Mutations in an antibody Fv designed against a putative gamma-glutamylcyclotransferase

The target was a putative gamma-glutamylcyclotransferase: MIKLFTYGSLQHDDVQENLFGRVLHGTPERIIGYELKRIQIEEEFGIVHYPVIVETENPADFIDGMVYNVTEKELHQADLYEGMHYKRVEVHLNSNQKAWAYSAADLTHF

The starting Fv, numbered sequentially along each chain, was: VH: EVTLKESGPALVKPTQTLTLTCTFSGFSLSNAKVAEGWIRQPPGKALEWLANIEQLGFNFYNPSLKNRLTISKDTSKNQVVLTMTNMDPVDTATYYCARSVLEVVFVWGQGTMVTVSS VL: DIQMTQSPSSLSASVGDRVTITCLASEDLLLELAWYQQKPGKAPKLLIYAVDLPYSGVPSRFSGSGSGTDYTLTISSLQPEDFATYYCQQSRSPRRTFGGGTKVEIK

All structures and outcomes here were computed, and none was confirmed by experiment.

The first variant combined heavy L29S and A32P. L29 had no stable contact, while A32 lay against target Y81. The predicted hold on the target tightened, and this variant became the parent. P32 rested on target G83 and S29 grazed target E43 and E44, although heavy F27 lost its backbone hydrogen bond to E44. Proline may have steadied the loop, but neither mutation was tested alone.

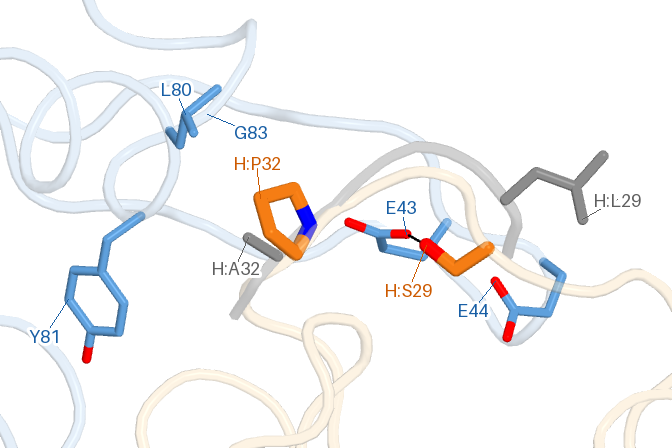
Heavy A32P and L29S near target E43, E44, Y81 and G83, with old side chains gray, new ones orange and target residues blue. Throughout, dashed lines are the polar contacts of just the one model drawn; a bond that most other predictions lack is treated as absent in the text.

Heavy S30W and N31P replaced a serine grazing target M84 and an asparagine hydrogen-bonded to target E43 and Y50. Predicted affinity fell. Neither new residue kept a contact, and consecutive prolines or the bulky tryptophan may have distorted CDR-H1.

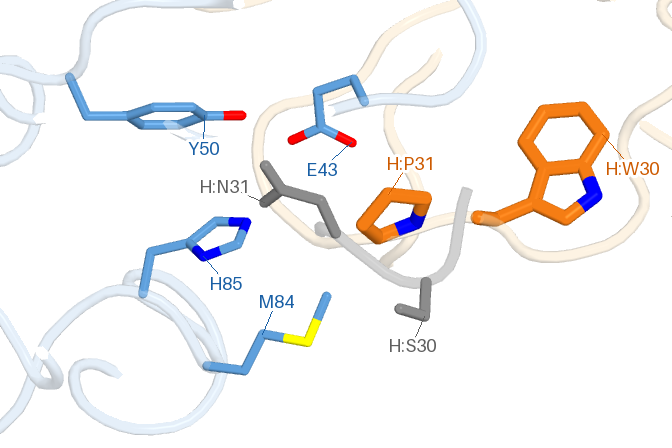
Heavy N31P and S30W near target E43, Y50, M84 and H85.

Heavy N59P and L102A altered a faint contact with target N18 and packing against target Y50. The variant was predicted to associate less readily than the parent. P59 made a backbone hydrogen bond to N18, but A102 no longer reached Y50, suggesting a cost to uncovering that ring.

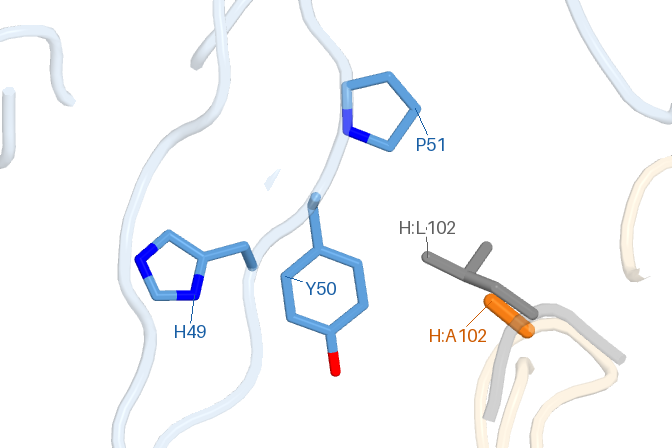
Heavy L102A beside target H49, Y50 and P51.

Heavy F58L and L102Y changed residues lying against target N18 and L19, and target Y50, respectively. Binding was computed to be about the same. Both kept those partners, with L58 adding target Y81 and Y102 adding target Y86, so either site seemed to accept another large, mostly nonpolar side chain.

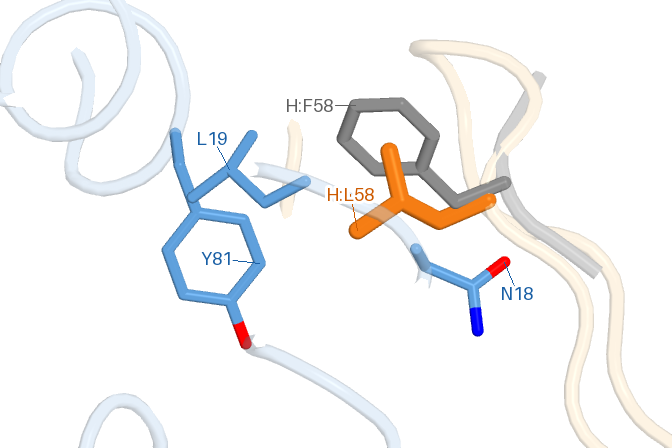
Heavy F58L beside target N18, L19 and Y81.

Heavy N31S came with light R95K. N31 had hydrogen-bonded to target E43 and Y50, and R95 had formed a salt bridge with target D14. The modelled hold was essentially unchanged. K95 preserved the bridge, while S31 only brushed the target, suggesting that the asparagine's bonds were dispensable.

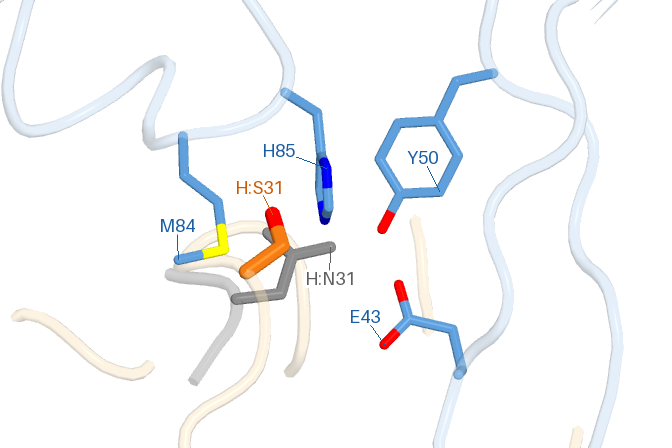
Heavy N31S near target E43, Y50 and H85.

Heavy F106T and light Y49F came next. F106 had covered target F45 and V48, while Y49 lay against target V48 and H49 and hydrogen-bonded to the latter. Predicted affinity fell sharply. T106 scarcely reached F45, and F49 kept its packing but lost the hydrogen bonds. The missing ring, the missing hydroxyl or both could have been responsible.

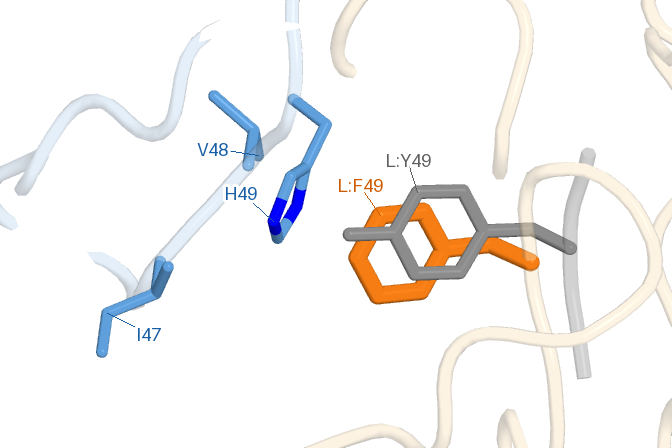
Light Y49F beside target I47, V48 and H49.

Light A50F and S93R enlarged residues that had skimmed target R38 and H12. The variant was expected to associate less readily. F50 met target P51, R93 leaned on H12, and light D52 gained a salt bridge to R38. These added contacts did not explain the decline.

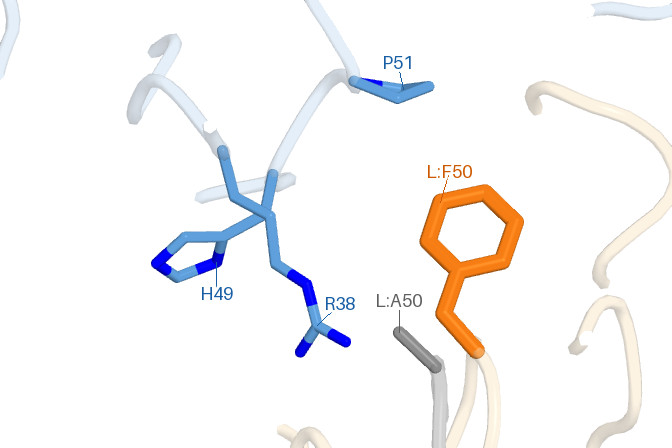
Light A50F near target R38, H49 and P51.

Heavy V34N and light A50Q put amides at positions marginally touching target E43 and R38. In short, the prediction was no real change. Q50 hydrogen-bonded with target R38 and H49, and N34 stayed peripheral. Losses elsewhere, including the bond from heavy N31 to E43, may have offset the gains.

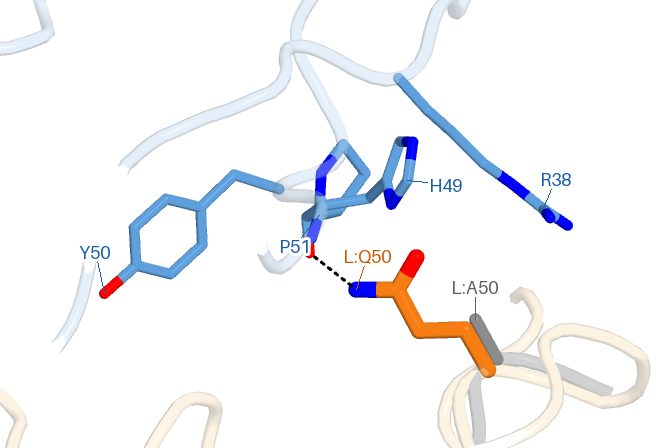
Light A50Q near target R38, H49, Y50 and P51.

Heavy S30G and K33F replaced the serine near target M84 and a lysine that touched target Y86 and formed a salt bridge with target E82. The predicted hold loosened. G30 made no lasting contact, while F33 nestled among target Y50, Y81, E82 and Y86. The extra packing perhaps failed to replace the charge pair, though glycine may also have slackened the loop.

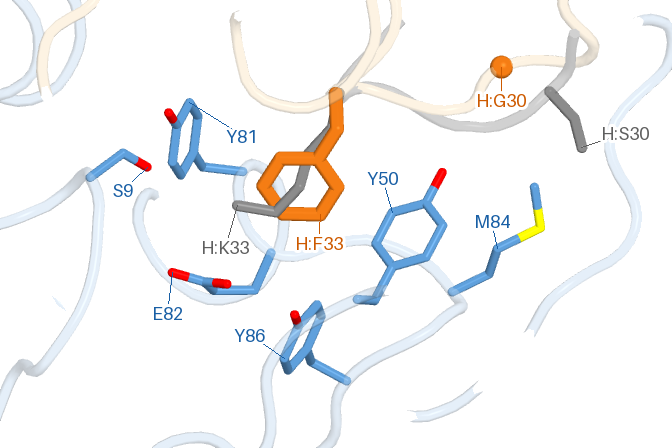
Heavy K33F and S30G near target Y50, Y81, E82, M84 and Y86.

Heavy N31S and K33M altered the asparagine bonded to target E43 and Y50 and the lysine paired with target E82. Computed affinity dropped steeply. S31 kept a bond to E43, but M33 lay against target I41 and H85, away from E82. Since N31S had been tolerated earlier, losing the lysine was the likelier cause.

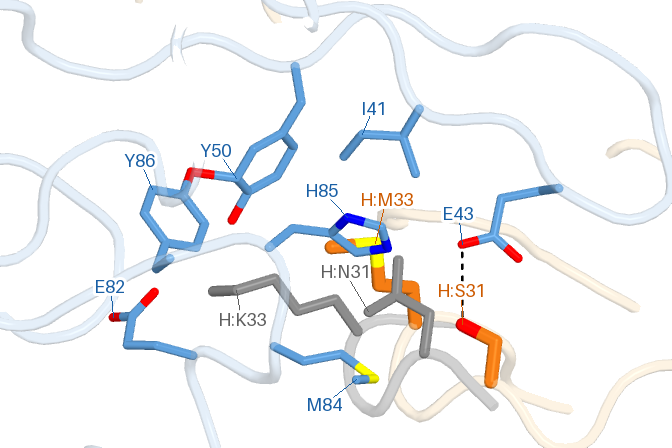
Heavy K33M and N31S near target I41, E43, E82 and H85.

Heavy R99N and light R95Y replaced arginines bridged to target E44 and D14, with R99 also touching target F45. The variant was predicted to associate less readily. N99 only grazed F45, and Y95 rested against D14. Neutral side chains probably suited these acidic partners less well, although the two losses could not be separated.

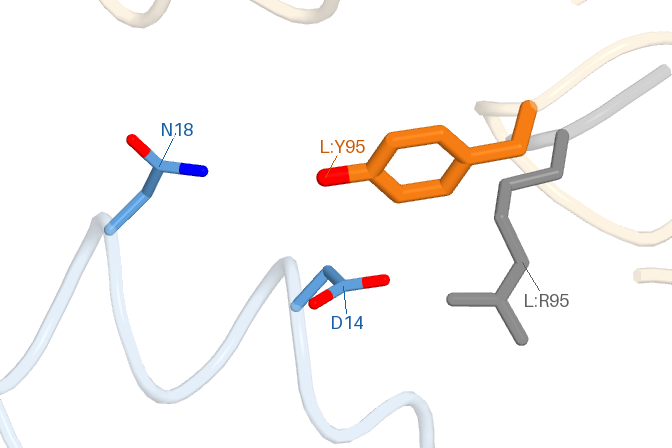
Light R95Y beside target D14 and N18.

Heavy K33N and light Y55I changed the lysine paired with target E82 and a tyrosine hydrogen-bonded to the backbone of target F45. The prediction was worse binding. N33 merely skimmed target Y81, E82 and G83, and I55 lost contact. Either missing polar interaction could have mattered.

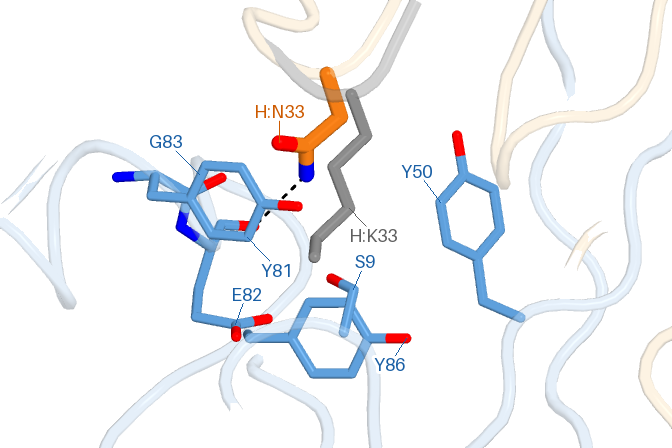
Heavy K33N near target Y81, E82, G83 and Y86.

Heavy F27L and N59I changed a ring resting on target E44 and a residue brushing target N18. The modelled hold stayed much the same. Both new side chains touched those partners only faintly, suggesting that the ring had contributed little.

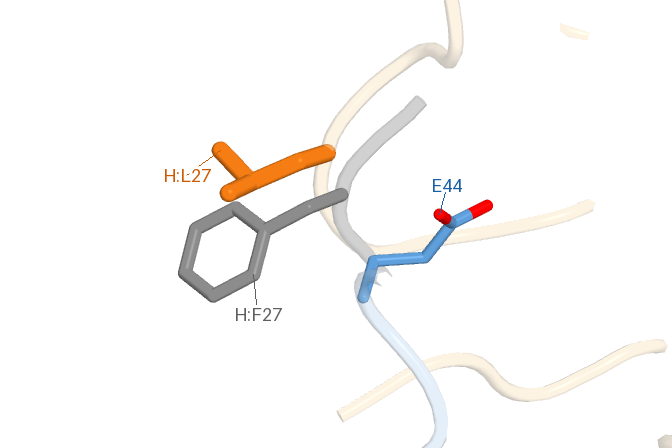
Heavy F27L beside target E44.

Heavy K33D and F60T replaced the lysine at target E82 and a ring lying over target D14 and V15. Predicted affinity fell far below the parent's. D33 hardly reached target Y50 and Y81, and T60 only grazed target N18. Repulsion between aspartate and E82 plausibly compounded the lost aromatic packing.

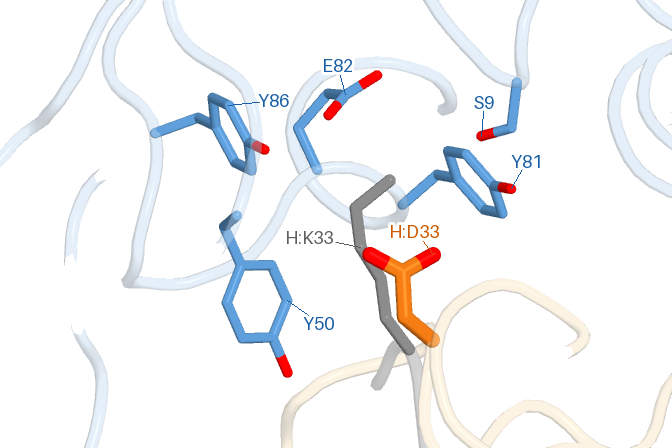
Heavy K33D near target Y50, Y81 and E82.

Heavy V101L and light L53I were tried together. V101 had touched target F45 and Y50, and L53 had touched target R38 and H49. The variant was predicted to associate more readily and became the new parent. L101 kept the valine's partners and also reached target E43 and V48. I53 retained only H49, while R38 engaged light A50 and D52. The longer leucine may have filled the largely hydrophobic patch better, but the light-chain adjustments could also have helped.

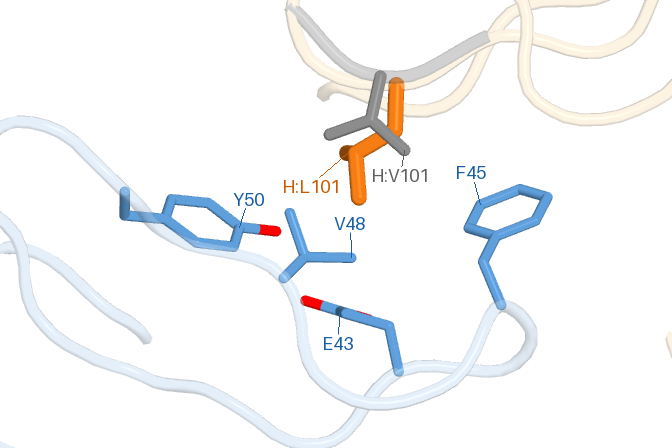
Heavy V101L beside target E43, F45, V48 and Y50.

On this parent, heavy S28T and light R92Y changed a serine without stable contacts and an arginine hydrogen-bonded to target Y7 and Q11. Binding was expected to stay about level. T28 remained free, and Y92 lay against target H12 with a backbone hydrogen bond, apparently trading one set of contacts for a comparable one.

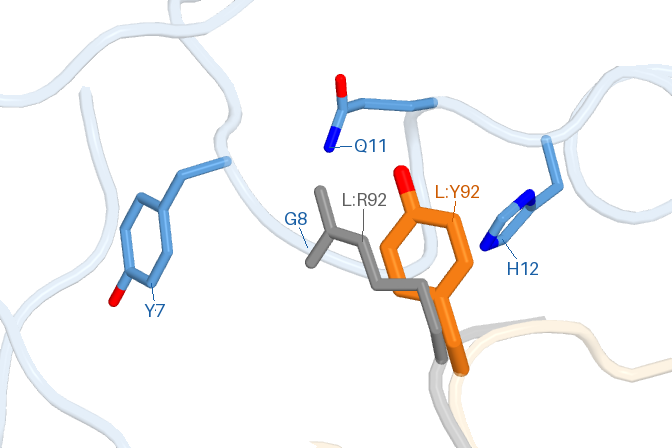
Light R92Y near target Y7, Q11 and H12.

Heavy R99N was paired with light P94R. R99 had bridged to target E44 and touched target F45, while P94 had rested on target H12. The predicted hold loosened greatly. N99 kept F45 but lost the bridge, and R94 met target V15 and hydrogen-bonded to target Y81. This second setback with R99N pointed to the E44 bridge, though removing proline may also have reshaped CDR-L3.

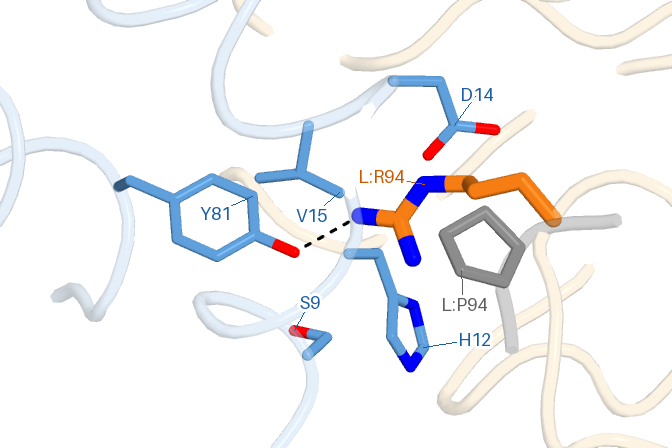
Light P94R near target H12, V15 and Y81.

Heavy S28T and S30K changed one serine clear of the target and another grazing target M84. Computed affinity held roughly steady. T28 and K30 remained just as peripheral, which probably explained the tolerance.

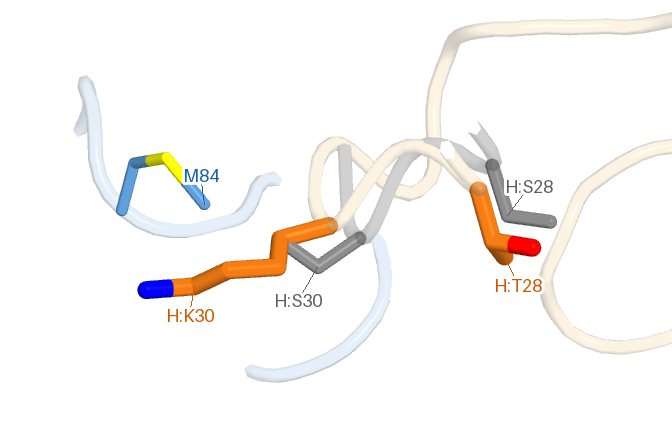
Heavy S30K and S28T with target M84.

The best design carried heavy L29S, A32P and V101L with light L53I. It was predicted to bind far better than the start, with moderate confidence in the modelled interface. Its sequence was: VH: EVTLKESGPALVKPTQTLTLTCTFSGFSSSNPKVAEGWIRQPPGKALEWLANIEQLGFNFYNPSLKNRLTISKDTSKNQVVLTMTNMDPVDTATYYCARSLLEVVFVWGQGTMVTVSS VL: DIQMTQSPSSLSASVGDRVTITCLASEDLLLELAWYQQKPGKAPKLLIYAVDIPYSGVPSRFSGSGSGTDYTLTISSLQPEDFATYYCQQSRSPRRTFGGGTKVEIK

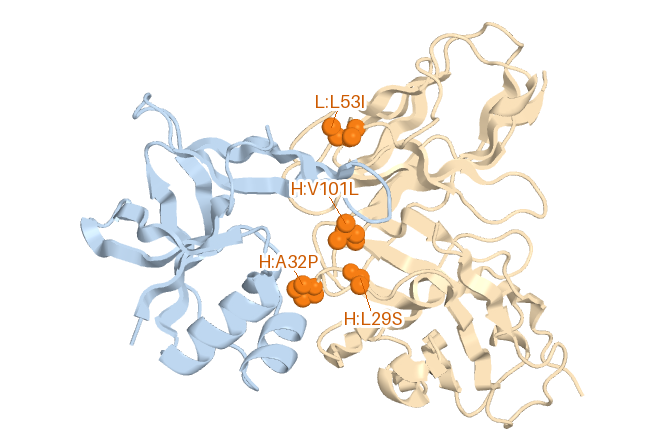
The final complex, with the target pale blue, the binder pale orange and side chains differing from the start as orange spheres.

The predictions favored positive charges facing the target's acids: lysine at heavy 33 for E82, arginine at heavy 99 for E44, and arginine or lysine at light 95 for D14. They also favored hydrophobic cover over target F45, V48 and Y50, from leucine at heavy 101, leucine or tyrosine at heavy 102 and phenylalanine at heavy 106. The better-rated designs kept light Y49 and Y55 bonded to the target backbone, heavy F60 over target D14 and V15, and proline at heavy 32, while heavy 58 accepted phenylalanine or leucine.

Because mutations came in pairs, these assignments remained inferences, best supported at heavy 33. The predictions weighed against neutralizing or reversing those charges, swapping the large interface residues for small ones, removing the tyrosine hydroxyls, and assuming that added bulk or extra contacts alone would help.